Scientist: The target is LysW, a lysine biosynthesis protein from Streptomyces, or possibly one domain of it. Its sequence is MDKVACAHCGQDWVRCYERKDTGRKFFLCPECESVWDLEDDLQEDTDMYLSEYLLTGDPAKDWEIITPCG

The starting design is an 82-residue minibinder: SNHALEEEFKRIFIENMHLALAKSPKAAEMVQDIFIRKFKEVKEAMKMAKSGEISEREAARLIREATAEMEREFAEVMKRFQ

Predicted complex (target, then binder):
Amino acid sequence: MDKVACAHCGQDWVRCYERKDTGRKFFLCPECESVWDLEDDLQEDTDMYLSEYLLTGDPAKDWEIITPCG
Amino acid sequence: SNHALEEEFKRIFIENMHLALAKSPKAAEMVQDIFIRKFKEVKEAMKMAKSGEISEREAARLIREATAEMEREFAEVMKRFQ
């Protein structure tokens, strides 16, 4: 498995997650919560955060409705 | 203001996401896909206005257009999953 360093913060690896209610997959840095969609270039910075990507209004709910890719 | 337009854009998504989830996970996935694509357009318009590439008025026009297009695409999803 190839590891990709977070282009935004550099503090963790970018990992695959999916939202449980739809199955939509995306990439997320667990440290800074930056998000890339599947089609995005992971070597490029992103200005999308998990809270904006999901818009649940609650950080705890954001993490509750996502799970690492199988 | 352009902030207010962005908040309206987000509110429209939240409402449609709830409706789509009530229909099916597939409808919800399509609604989110539309939102993400259009939200990138909204962010770009605001960035260009901040840098001075376009006026605040032109950014507002672009945000309203993206919002209207997003709503139209949401309506097509809801129609498909009636």
């Amino acid at each position: 498995m190839d590891k990709v360093a977070c282009a935004h913060c550099g503090q963790d690896w970018v990992r695959c997650y999916e939202r449980k209610d739809t199955g939509r997959k995306f990439f997320l840095c667990p440290e800074c919560e930056s998000v890339w969609d599947l089609e995005d270039d992971l070597q490029e910075d992103t200005d999308m955060y998990l809270s904006e990507y999901l818009l649940t209004g609650d950080p705890a709910k954001d993490w509750e409705i996502i799970t690492p890719c199988g | 203001s352009n902030h207010a337009l962005e908040e309206e854009f987000k509110r429209i998504f939240i409402e449609n996401m709830h409706l789509a989830l009530a229909k099916s996970p597939k409808a919800a996935e399509m609604v989110q896909d539309i939102f993400i694509r259009k939200f990138k357009e909204v962010k770009e318009a605001m960035k260009m206005a901040k840098s001075g590439e376009i006026s605040e008025r032109e950014a507002a026009r672009l945000i309203r257009e993206a919002t209207a297009e997003m709503e139209r695409e949401f309506a097509e999803v809801m129609k498909r999953f009636q």

What does its site on the target look like?

Colleague: It includes R19 and R24 on strands, E52 and Y53 on a helix, and loops carrying hydrophobic M48 and L55 alongside acidic D21, D37, D40 and D47. The binder faces it with helices 1 and 2. The structures, and whether a swap strengthens, weakens or preserves binding, are computed rather than measured.

Scientist: Binder I14, on helix 1, rests against target L55. Would I14Y help or hurt the interaction?

Colleague: It is predicted to help, and this mutant becomes the running best. Tyrosine keeps the L55 contact. Binder K10 now leans on target E52, while binder K43 loses its links to target D47 and E52. These mixed changes don't clearly explain the gain.

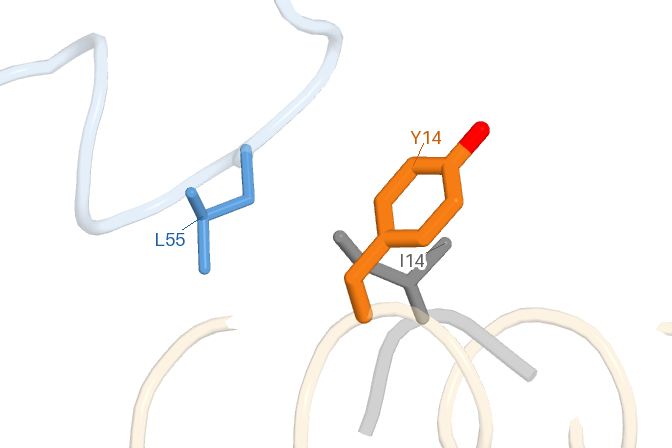
I14Y beside target L55, with the old side chain gray, the new one orange and target residues blue. The close-ups each come from a single predicted structure, whose polar contacts are dashed; the text goes by what most predictions agree on, which may be fewer bonds.

Scientist: Binder F35, on helix 2, only grazes target M48, E52 and L55. Is F35L a gain or a loss for binding?

Colleague: A predicted loss. Leucine settles against target L55, but the salt bridges from binder K10 and K40 disappear, even as binder K43 regains its links. The ring may help position its neighbours.

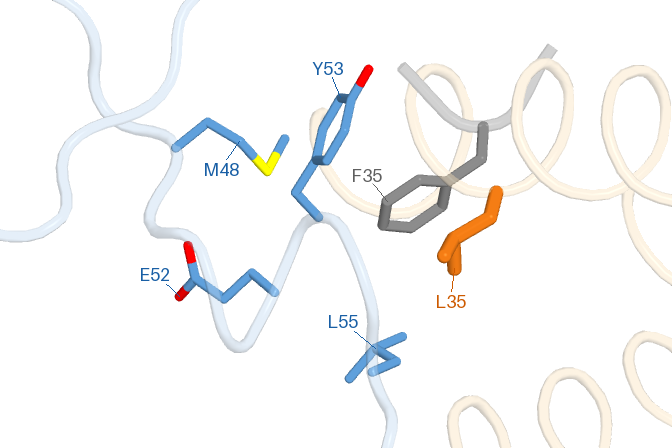
F35L with target M48, E52, Y53 and L55.

Scientist: Binder F39, on helix 2, lies against target D47, M48 and E52. Judge F39M: does binding drop?

Colleague: Yes, it is expected to drop. Of those partners, methionine keeps only M48, and binder Q32 loses its hydrogen bond to target R19. A flexible chain probably covers this patch less well than a broad ring.

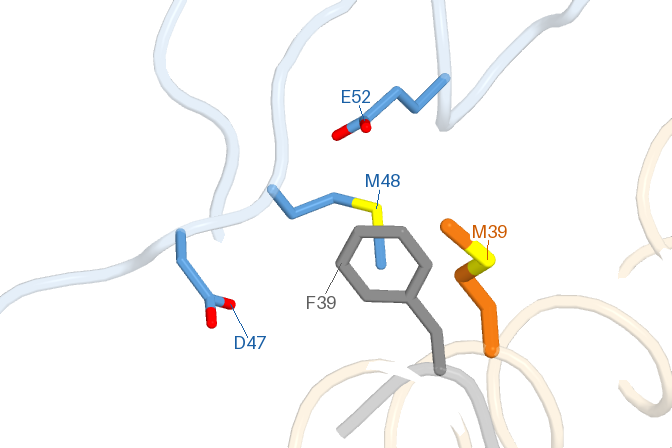
F39M with target D47, M48 and E52.

Scientist: Binder E29, on helix 2, contacts target R24 and shares a backbone hydrogen bond with it. Would E29Q help or hurt?

Colleague: Neither, really, by the prediction, so glutamate stays. Glutamine only brushes target T22 and R24, which suggests that glutamate's contact contributes little.

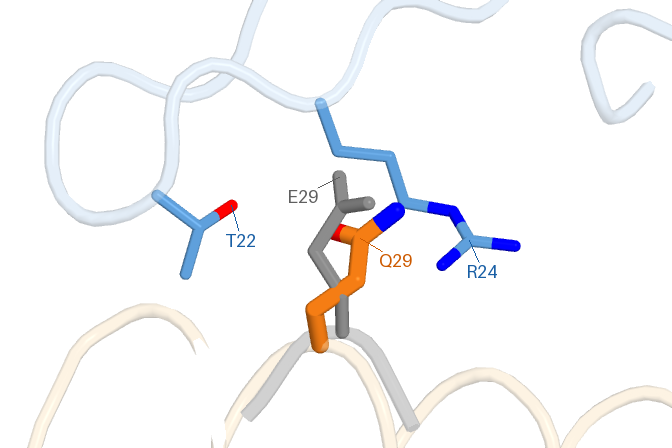
E29Q with target T22 and R24.

Scientist: Back to binder F39, against target D47, M48 and E52. Is F39L a gain or a loss?

Colleague: Seemingly a loss, as modelled. Leucine hardly reaches target M48 and E52. With methionine also falling short, hydrophobicity alone appears insufficient here, and phenylalanine stays.

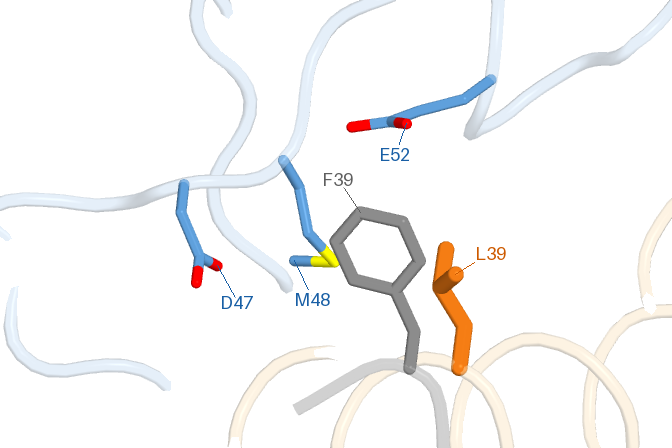
F39L with target D47, M48 and E52.

Scientist: Binder E29 still sits against target R24. Does binding drop with E29D?

Colleague: No, predicted binding climbs, and E29D joins I14Y in the running best. Aspartate forms a salt bridge with target R24. The shorter chain may place its charge better in this particular design.

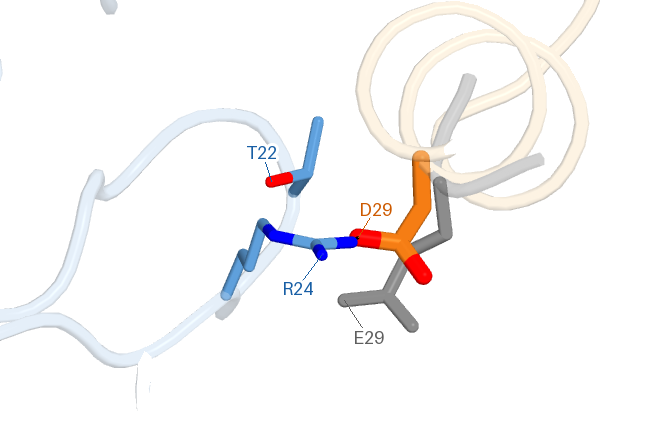
E29D with target T22 and R24.

Scientist: Binder M17, on helix 1, makes only glancing contact with target R19 and T22. Would M17D help or hurt?

Colleague: Hurt, according to the prediction, although aspartate forms a salt bridge with target R19. That pairing may not repay the cost of stripping water from the charge.

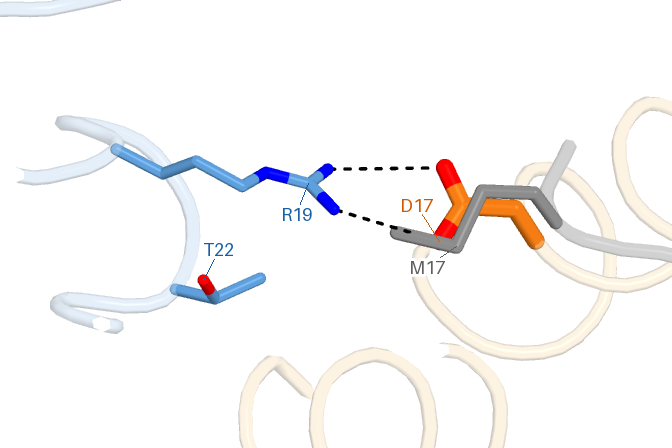
M17D with target R19 and T22.

Scientist: Binder L21, on helix 1, touches target D21. Is L21Y a gain or a loss, in your view?

Colleague: A computed loss. Tyrosine reaches both D21 and T22 on the target, but binder F39 parts from target D47. The larger ring may disturb the fit elsewhere.

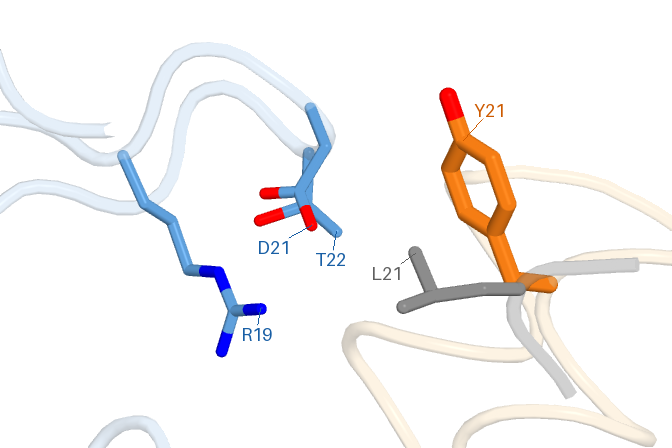
L21Y with target R19, D21 and T22.

Scientist: Binder I36, on helix 2, presses against target D37 and Y53. Judge I36H: does binding drop?

Colleague: Yes, predicted binding drops sharply. Histidine touches the same partners, while binder K10 and F39 lose some packing. A flat, polar ring is probably a poor substitute for a branched hydrophobic chain against target Y53.

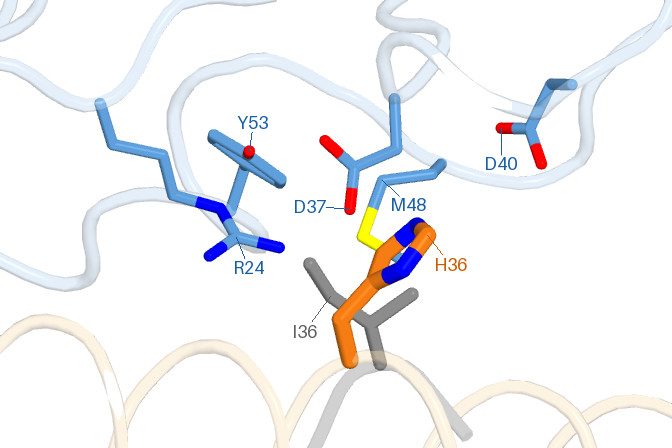
I36H with target R24, D37, D40, M48 and Y53.

Scientist: Binder K10, on helix 1, lies along target E52 and forms a salt bridge with it. Would K10F help or hurt?

Colleague: Neither, as computed, so lysine stays. Phenylalanine rests on target E52 and L55, and that packing may offset the missing salt bridge.

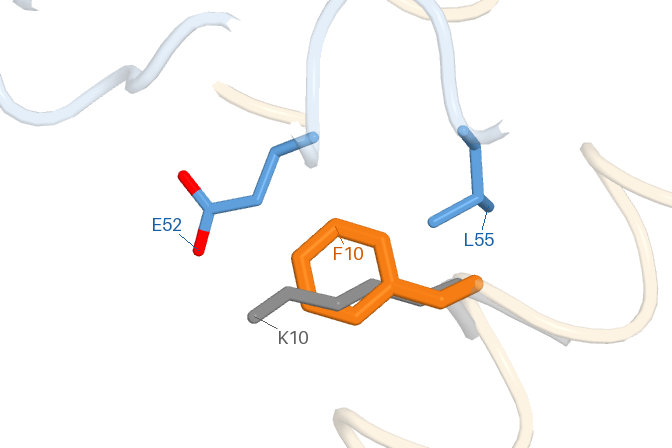
K10F with target E52 and L55.

Scientist: Take binder L21 again, next to target D21. Is L21E a gain or a loss?

Colleague: A large predicted loss. Glutamate forms a salt bridge with target R19 but also brings its negative charge close to target D21. Repulsion probably adds to the cost of giving up leucine's fit, and binder Q32 and F39 lose some packing too.

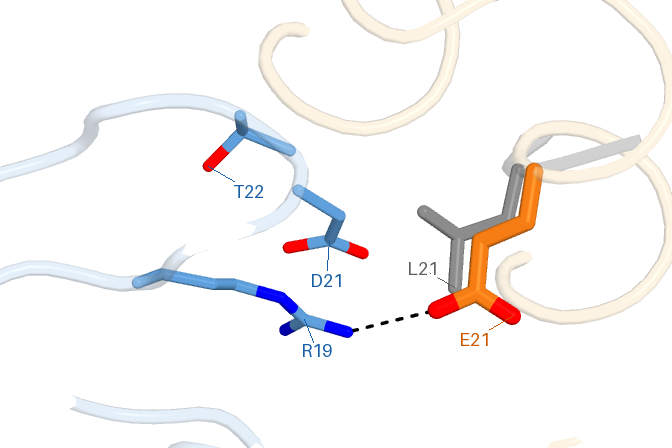
L21E with target R19, D21 and T22.

Scientist: Binder M17 still just skims target R19 and T22. Does binding drop with M17F?

Colleague: No, it is predicted to climb, and M17F enters the running best. The ring lies against target R19, D21 and T22. Given the aspartate result, this position seems to favor broad nonpolar contact over charge pairing.

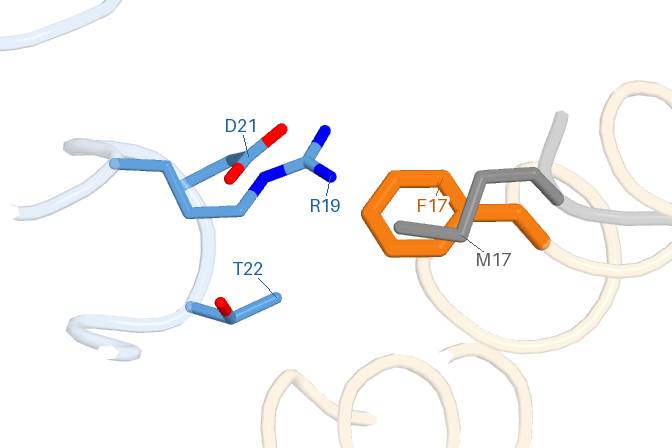
M17F with target R19, D21 and T22.

Scientist: Binder Q32, on helix 2, touches target R19, R24 and Y53, with hydrogen bonds to R19 and the Y53 backbone. Would Q32F help or hurt?

Colleague: It is expected to hurt. Phenylalanine keeps those neighbours but can make neither hydrogen bond, which is the likely cost. Binder K10 also loses target E52, and binder F17 loses target R19.

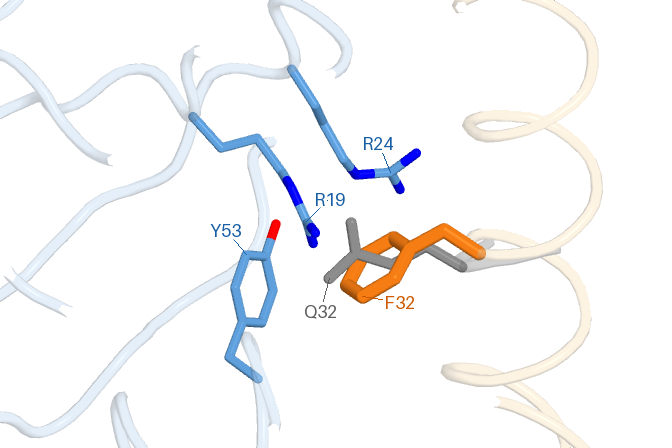
Q32F with target R19, R24 and Y53.

Scientist: Binder P25, on helix 2, scarcely meets target D21 and T22. Is P25H a gain or a loss?

Colleague: A wash in the prediction, so proline stays. Histidine hydrogen-bonds to the backbone of target D21 and touches T22, but binder L21 loses its contact with D21. The changes may cancel.

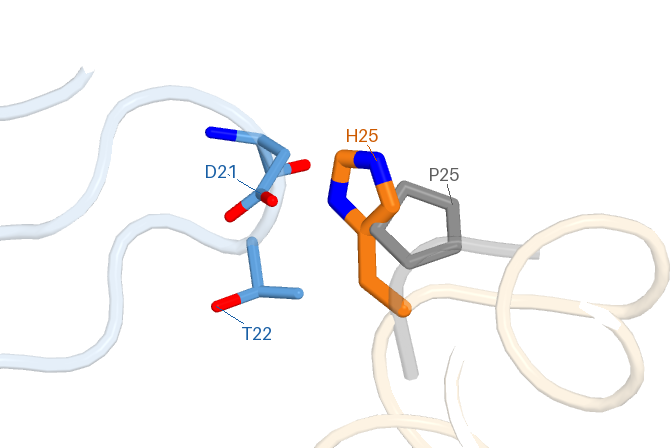
P25H with target D21 and T22.

Scientist: Binder F13, on helix 1, leans on target L55. Judge F13A: does binding drop?

Colleague: No, modelled binding climbs, and F13A joins the running best. Alanine hardly reaches target L55, but binder F17 and Q32 now meet it, with F17 leaving target D21 and T22. Binder Y14 also gains target G57. Removing bulk may let the neighbours settle around that loop.

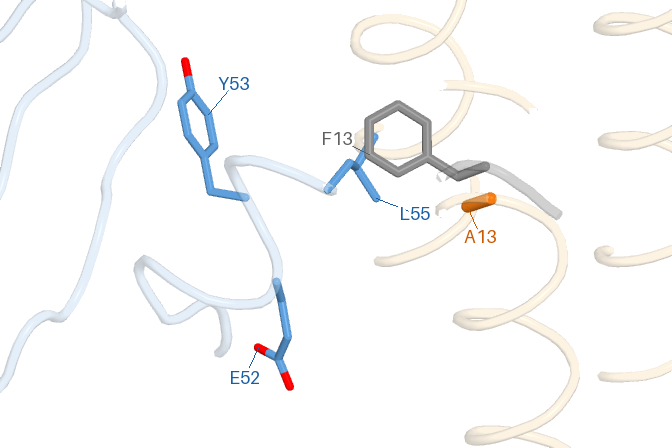
F13A with target E52, Y53 and L55.

Scientist: Binder Y14 now contacts target L55 and G57. Would Y14F help or hurt?

Colleague: Neither is predicted, so tyrosine stays. Phenylalanine sits against target T56 and G57, and binder H18 gains a hydrogen bond to the backbone of target L55. The hydroxyl appears dispensable.

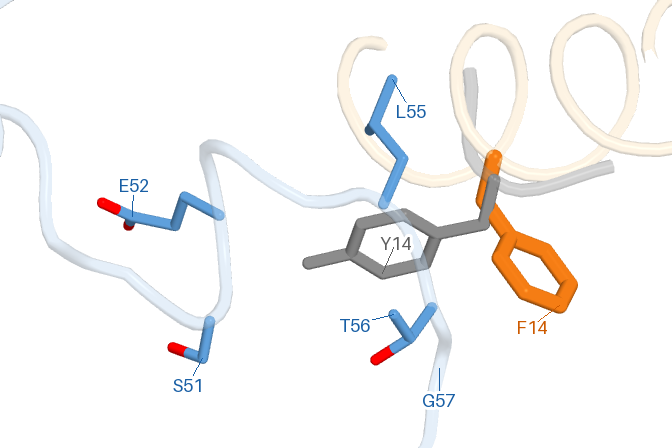
Y14F with target S51, E52, L55, T56 and G57.

Scientist: Binder D29 has its salt bridge with target R24. Is D29Q a gain or a loss?

Colleague: Seemingly neither, as computed. Glutamine rests against R24 without the bridge, and binder Q32 also gains contact with that arginine, perhaps compensating.

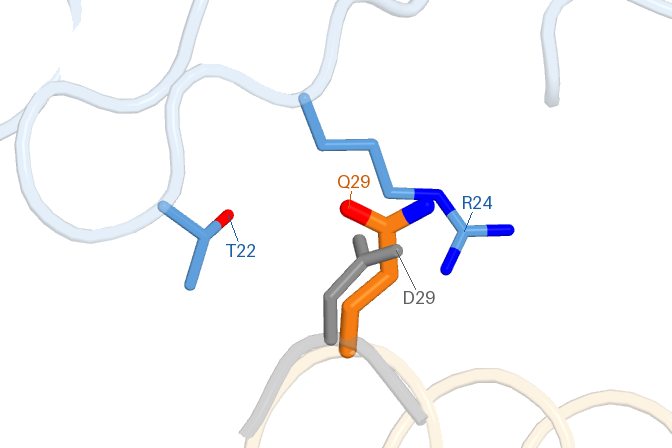
D29Q with target T22 and R24.

Scientist: So binder D29 remains, paired with target R24. Does binding drop with D29E?

Colleague: No, it is expected to hold steady, and aspartate stays. Glutamate only grazes R24, while binder Q32 again moves against it. Aspartate's earlier advantage seems to depend on the surrounding residues, which have since changed.

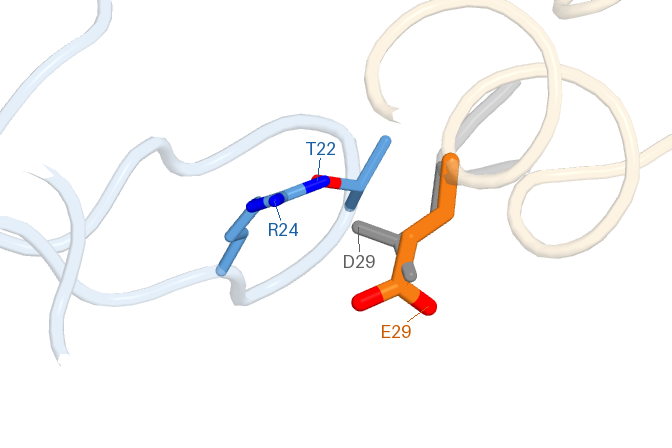
D29E with target T22 and R24.

Scientist: Which mutant is best overall?

Colleague: The one carrying F13A, I14Y, M17F and E29D. It is predicted to bind far better than the start, with a confidently modelled interface. Its sequence is SNHALEEEFKRIAYENFHLALAKSPKAADMVQDIFIRKFKEVKEAMKMAKSGEISEREAARLIREATAEMEREFAEVMKRFQ

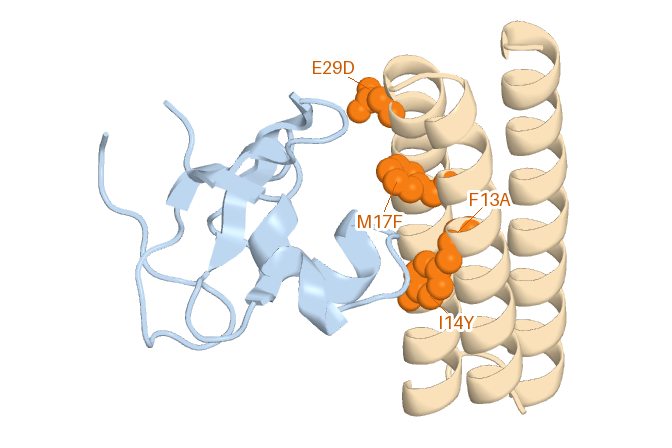
The whole final complex, with the target pale blue, the binder pale orange and the side chains that differ from the start as orange spheres.

Scientist: What does this target want from a binder?

Colleague: On binder helix 1, the predictions favor aromatic rings at 14 and 17, around target L55, G57 and R19, with a small residue at 13 that probably leaves them room. Binder position 21, beside target D21, does better with leucine than with tyrosine or, especially, glutamate.

On helix 2, they favor a hydrogen-bonding glutamine at 32, hydrophobic isoleucine at 36 against target Y53, and phenylalanines at 35 and 39 over the patch formed by target M48, E52 and L55. Binder positions 10 and 25 tolerate the swaps tried, and in the final design position 29 accepts aspartate, glutamate or glutamine opposite target R24.

The predictions argue against acids at binder positions 17 and 21, even when they make a salt bridge. They also disfavor histidine at 36, giving up the hydrogen bonds at 32, and replacing the rings at 35 or 39 with smaller hydrophobic side chains.